Client: A phenylalanine on one of the target's helices is ringed by binder side chains. What are we looking at?

Consultant: A site on Streptococcus starch synthase, paired with a 63-residue minibinder. Every structure and outcome here is a model's prediction, untested by experiment.

Client: The target sequence is: MKILFVAAEGAPFSKTGGLGDVIGALPKSLVKAGHEVGVVLPYYDMVETKFGDQMEDLFHFEVKVGWRGQYVGVKRTVLNGVTFYFIDNQYYFFRGHVYGDFDDGERFAYFQMAAVELMERVDFIPDVLHVHDYHTAMIPFLVKENTIGFKLITEFGLF

The starting binder is: MIRKFDVKSPFEAQDKLIDVLKELRVGEVVNLEFNLNGRIIFIRVKRLPEKGGRATFELDVRQ

A model of the two together, with the target as the first chain:
């Protein structure tokens, strides 16, 4: 199967807690089980600092947030057979931390819009879309009417 | 039974969805209808057994 994860953090690139650990481990286990696996993460400043030299720049596009087109850069690297796509926008993600800004709502709304558009632009149409925590809970409402044929799984750390 | 929500934005929609997810027990299924500014979105939600201590749900989204 083709499996795509969309998450706000993932080890070793970015981690604040349990979500980072899940995203650091589960995708590579699924590759070992014979699946084709991708992960979409924000391109945080800490990722640029530690892994910037490993990144391949793929392309860029825009998404509309309100009345403005917002730049979306796309970077890629492969680790343990898992393809990682990074959503690159330094205004939203070069903040010195993953969470805790007054505008986190807008930051992760942007991320989700960019991730949905990315999925349509890369030649990686998943059978299963796996999304995590409240930072990706808009995705059911952002997918287009003609985006069919995949199963949506959503997971949360605390309820 | 279908639970219905009128919402003005994807932000409001996600908040309502999360509230529903918090109420579900493992094995329960609920059918939701969201009216997002005239766009009707149906979501069938099933709560699955937890994986790694994380609450897990399967969503079937239709428009």
């Amino acid at each position: 199967m083709k499996i795509l994860f969309v998450a706000a953090e993932g080890a070793p690139f970015s981690k604040t807690g349990g979500l980072g650990d899940v995203i650091g481990a589960l995708p590579k286990s699924l590759v070992k089980a014979g699946h084709e696996v991708g992960v979409v993460l924000p391109y945080y400043d800490m990722v640029e600092t530690k892994f910037g030299d490993q990144m391949e720049d793929l392309f860029h596009f825009e998404v509309k947030v309100g009345w403005r087109g917002q730049y979306v850069g796309v970077k890629r690297t492969v680790l343990n057979g898992v393809t990682f796509y990074f959503i690159d926008n330094q205004y939203y993600f070069f903040r010195g931390h993953v969470y805790g800004d007054f505008d986190d709502g807008e930051r992760f709304a942007y991320f989700q819009m960019a991730a949905v558009e990315l999925m349509e632009r890369v030649d990686f149409i998943p059978d299963v879309l796996h999304v995590h925590d409240y930072h990706t809970a808009m995705i059911p409402f952002l997918v287009k009417e003609n985006t069919i044929g995949f199963k949506l799984i959503t997971e949360f750390g605390l309820f | 039974m279908i639970r219905k929500f009128d919402v003005k934005s994807p932000f409001e929609a996600q908040d309502k969805l999360i509230d529903v997810l918090k109420e579900l027990r493992v094995g329960e299924v609920v059918n939701l209808e969201f009216n997002l500014n005239g766009r009707i979105i149906f979501i069938r939600v099933k709560r699955l057994p937890e994986k790694g201590g994380r609450a897990t749900f399967e969503l079937d989204v239709r428009q």

How do they meet?

Consultant: That phenylalanine is the target's F141, touched by the binder's first helix and its sheet. The binder's fourth strand also pairs with the target's strand from L152 to F156. Each round is compared with the reference, the best design so far.

Client: True or false: F to Y at position 11, L to V at 17 and R to Y at 54 weaken the binder.

Consultant: True, it is predicted to be weaker. In the reference, binder F11 touches target M138, L17 touches F141, and R54 forms salt bridges with D133 and E155. Tyrosine lacks that charge, but the variant has no reliable placement to show what matters.

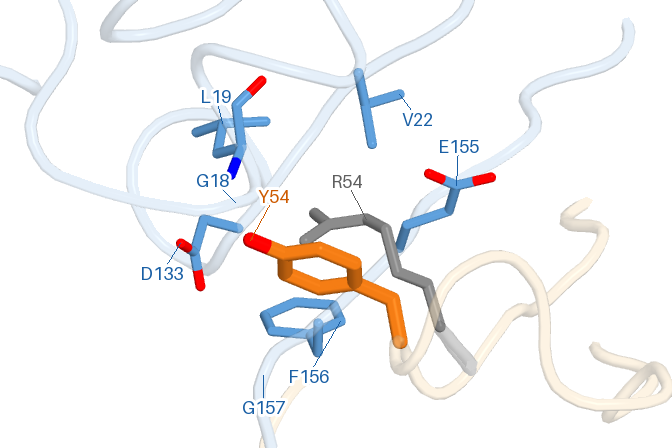
R to Y at binder position 54 near target D133, E155 and F156, with the old side chain gray, the new orange and target residues blue. Here and below, any dashes link polar atoms that lie close in one sampled model; some don't hold up in repeat predictions, and the text doesn't count them.

Client: How about K to S at position 22 and F to Q at 34? Worth it?

Consultant: Probably not; binding is predicted to fall. Binder K22 rests against target F159, and F34 against F141. The new contacts are uncertain, but a shorter side chain and a polar one would plausibly cover those rings less well.

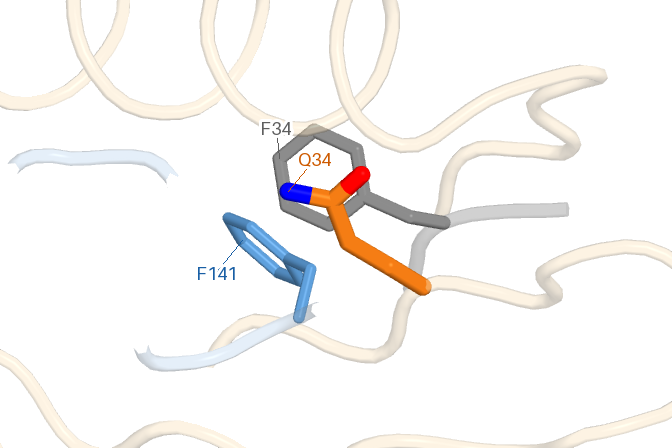
F to Q at binder position 34 beside target F141.

Client: Is binding preserved with L to M at position 17, L to K at 21 and A to M at 55?

Consultant: No, predicted binding is reduced. Binder L21 lies against target F156 and F159, an awkward place for a charge, and methionine might crowd F159 where A55 sits. Without a dependable pose, both are inferences.

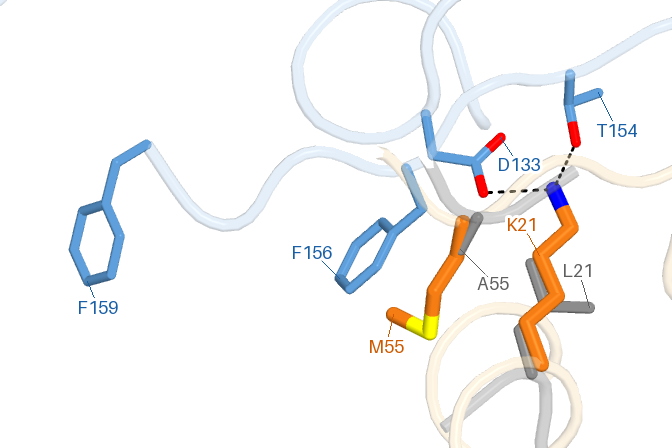
A to M at binder position 55 and L to K at 21, near target F156 and F159.

Client: Would R to F at position 54, F to L at 57 and E to W at 58 be preferred over the reference?

Consultant: No, the reference is predicted to bind far better. The variant's pose is unresolved, but it gives up the charges pairing with target D133, E155 and K151, and the ring lying on T154, F156 and F159.

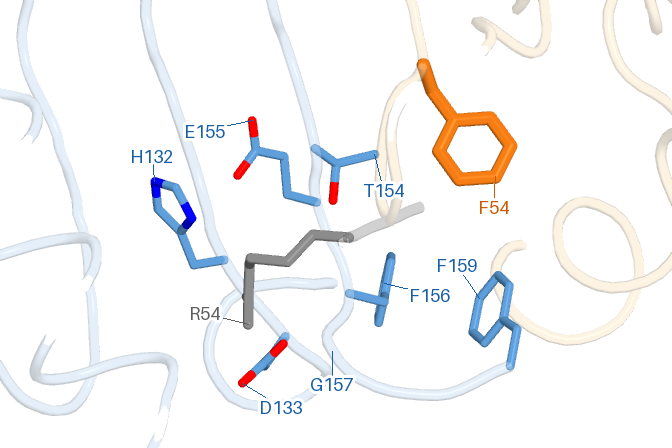
R to F at binder position 54 near target D133 and E155, with the variant laid onto the earlier design's pose.

Client: True or false: Q to M at position 14, R to W at 54 and F to V at 57 weaken binding.

Consultant: True, by a large predicted margin, and no clear pose emerges. Methionine cannot keep binder Q14's hydrogen bond to the backbone of target M138, and position 57 shrinks. Every aromatic tried at 54 accompanies a loss, though never alone.

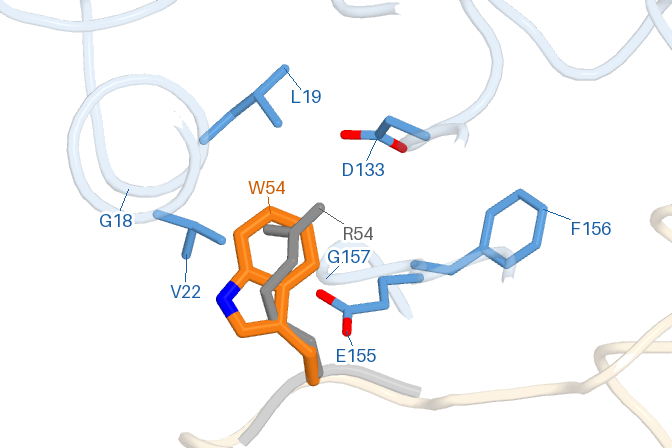
R to W at binder position 54 near target D133, E155 and F156.

Client: Is Q to S at position 14 with K to R at 51 worthwhile?

Consultant: Probably, yes. A large gain is predicted, and this becomes the reference. Binder S14 still touches target A137 and M138 but drops the hydrogen bond; a smaller side chain may let the helix settle better. Where binder K51 only grazes target E155, R51 forms a salt bridge with it and a hydrogen bond to H130. Either substitution could be responsible.

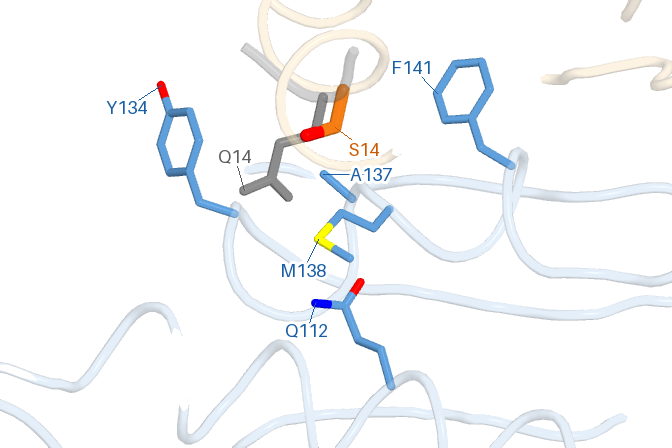
Q to S at binder position 14 beside target A137 and M138.

Client: Does binding survive A to V at position 13, I to L at 18 and R to M at 62?

Consultant: It is predicted to fall sharply. Binder A13 meets target F141, I18 meets Y134, A137, F156 and F159, and R62 has no lasting contact. Side-chain shape may matter here, but the variant cannot be placed with confidence.

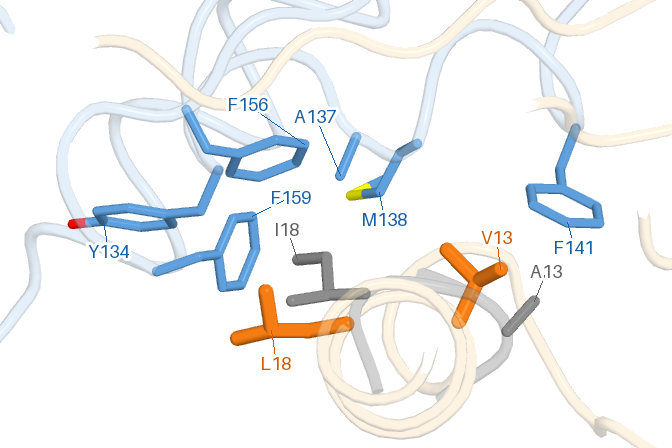
I to L at binder position 18 and A to V at 13, near target Y134, F141 and F156.

Client: Would you favor A to V at position 55, F to Y at 57 and L to F at 59?

Consultant: No, the reference is expected to bind much better. The strand's backbone hydrogen bonds remain, but binder V55 loses contact with target F159, and Y57 loses its packing on T154. F59 keeps leucine's partners. The added bulk may spoil a close fit.

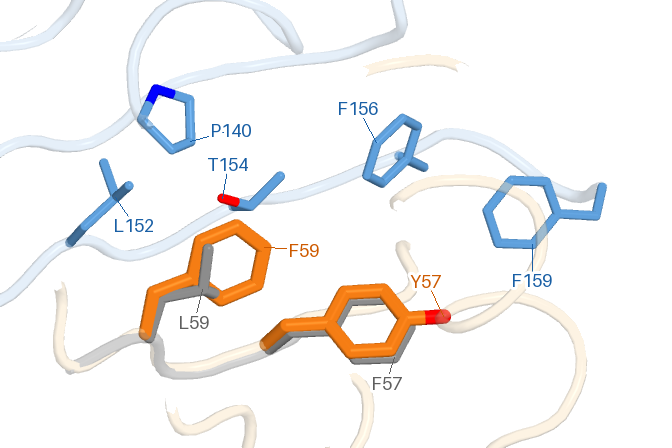
F to Y at binder position 57 and L to F at 59, near target P140, T154 and F156.

Client: True or false: R to D at position 51, E to M at 58 and R to K at 62 weaken binding.

Consultant: False; predicted binding barely shifts, so the reference stays. Binder D51 loses the links to target H130 and E155. M58 still lies against target K151 and I153 without the salt bridge, and position 62 remains disengaged. Those polar links look dispensable, unless another substitution compensates.

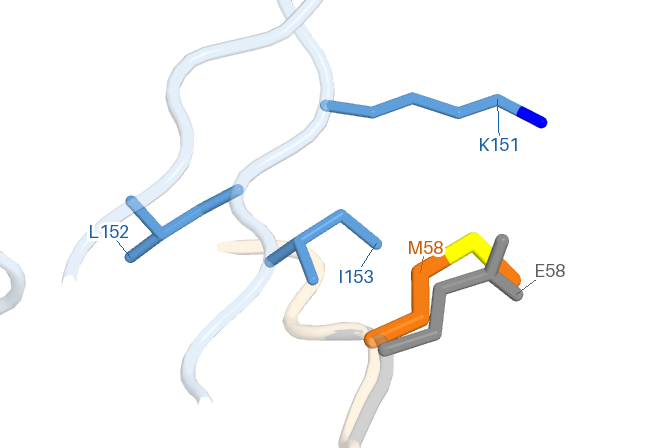
E to M at binder position 58 beside target K151 and I153.

Client: Worth trying F to L at position 34, E to D at 58 and L to F at 59?

Consultant: Probably not; a steep fall is predicted, with no trustworthy pose. The binder loses a ring beside target F141, shortens its reach toward K151, and adds bulk where L59 meets P140, L152 and T154. Their separate effects are unknown.

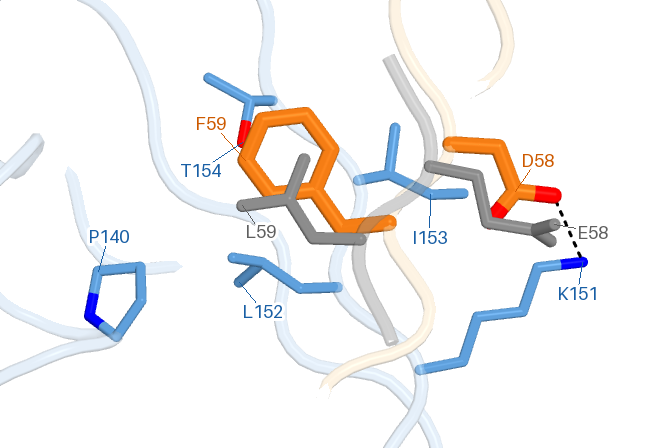
L to F at binder position 59 and E to D at 58, near target P140, K151 and L152.

Client: Is binding preserved with F to A at position 57 and L to M at 59?

Consultant: No, it is greatly reduced in the prediction. Binder A57 loses the packing on target T154, F156 and F159, and M59 loses P140. Both keep their backbone hydrogen bonds, suggesting that strand pairing needs support from side chains.

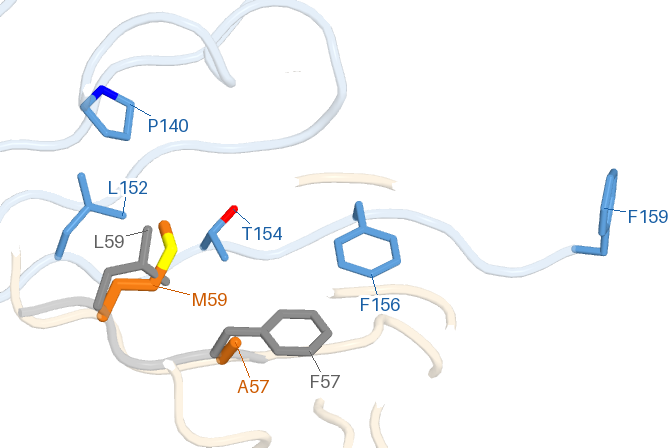
L to M at binder position 59 and F to A at 57, near target P140, T154 and F156.

Client: Would V to T at position 30, A to S at 55 and T to V at 56 beat the reference?

Consultant: Yes, this is predicted to bind better and becomes the reference. Binder S55 keeps its backbone bond to target F156 but loses contact with F159, V56 touches E155 as threonine does, and position 30 makes no steady contact. Valine suits strands, but the contacts don't explain the gain.

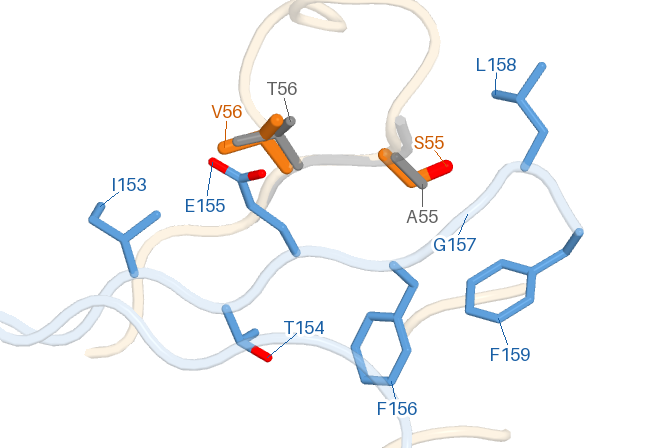
A to S at binder position 55 and T to V at 56, near target E155, F156 and F159.

Client: True or false: S to Q at position 14, R to K at 51 and V to T at 56 weaken binding.

Consultant: True, these reversions are predicted to weaken it greatly. Binder Q14 regains its hydrogen bond to target M138, K51 loses the salt bridge with E155, and T56 still touches E155. Since losing that bridge is tolerated in round nine, suspicion leans toward 14 or 56.

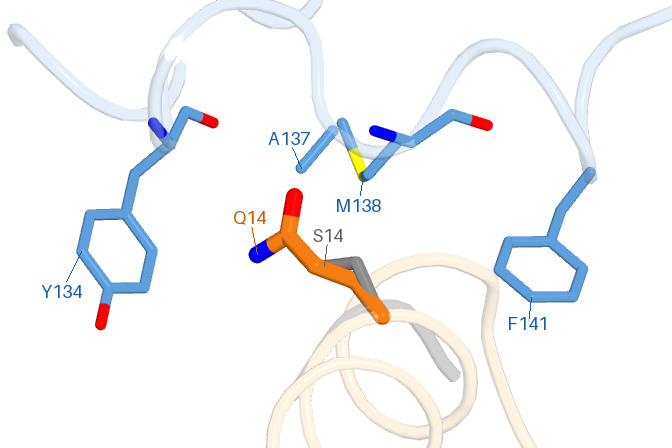
S to Q at binder position 14 beside target A137 and M138.

Client: What about E to D at position 28, R to D at 44 and E to N at 50? Worth it?

Consultant: Probably, yes. A gain is predicted, making this the reference. Binder positions 28 and 44 have no steady target contact before or after, and N50 only brushes target L158, which E50 rests against. These contacts leave the improvement unexplained.

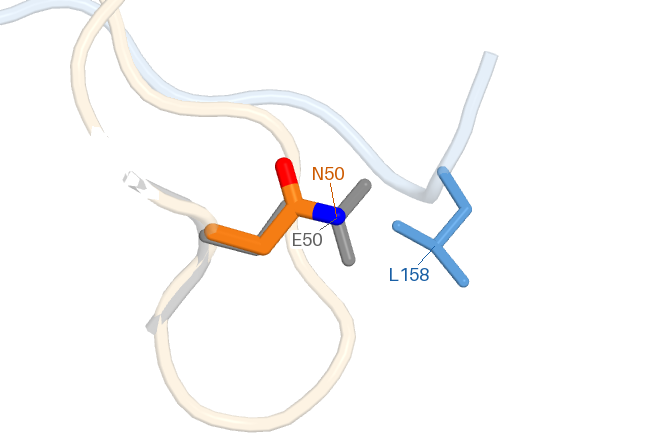
E to N at binder position 50 beside target L158.

Client: Does binding hold with L to H at position 21, F to L at 57 and L to I at 59?

Consultant: No, a large drop is predicted. Binder H21 still touches target F156, but L57 loses the packing on T154, F156 and F159, and I59 loses P140 and T154. Being hydrophobic seems insufficient without the matching size and shape.

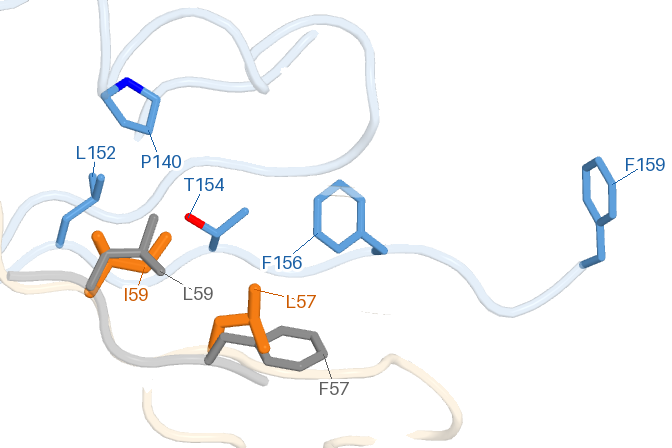
F to L at binder position 57 and L to I at 59, near target P140, T154 and F156.

Client: Would A to L at position 13, R to H at 51 and E to D at 58 be preferred?

Consultant: No, the reference is predicted to bind far better. Leucine may crowd target F141, while histidine and aspartate have less reach toward E155 and K151. The variant's pose is too uncertain to check this.

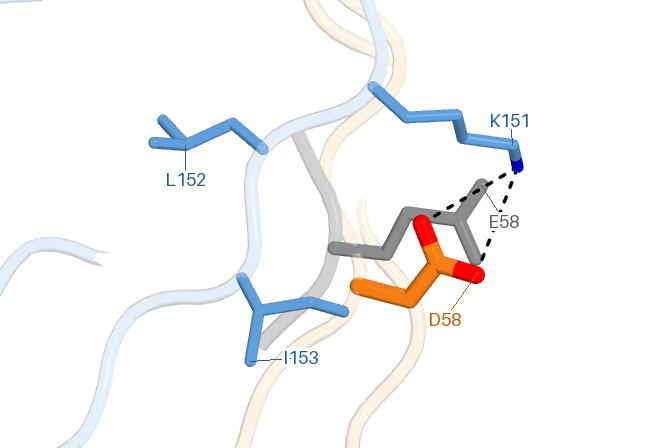
E to D at binder position 58 beside target K151 and I153.

Client: Which design comes out best overall?

Consultant: The one from round fourteen, which also carries the substitutions from rounds six and twelve. It has a confidently modelled interface and is predicted to bind far better than the start.

Its sequence is: MIRKFDVKSPFEASDKLIDVLKELRVGDVTNLEFNLNGRIIFIDVKRLPNRGGRSVFELDVRQ

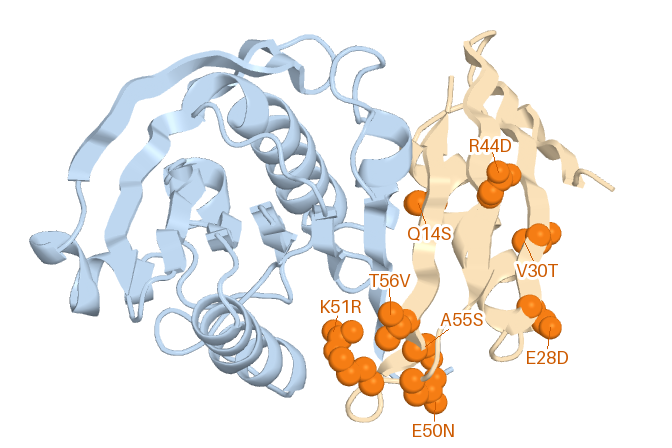
The final complex, with the target pale blue, the binder pale orange and side chains that differ from the start as orange spheres.

Client: So what does this target want from a binder?

Consultant: The predictions favor a paired strand backed by well-fitted hydrophobic side chains. Binder positions 55, 57 and 59 bond to the backbone of target F156, T154 and L152. Keep phenylalanine at 57 against target F156 and F159, and leucine at 59 against P140 and L152.

Surround target F141 with a small A13 and hydrophobic L17, F34, I41 and I43, and cover target F156 with I18 and L21. Keep binder R54 by target D133 and E155. Serine at 14 and 55 and valine at 56 accompany gains, while the charges at 51 and 58 look more negotiable.

Avoid aromatics at 54, more bulk at 13, a lysine at 21, and reshaping 57 or 59. Because substitutions always come in groups, these preferences remain inferences about each position.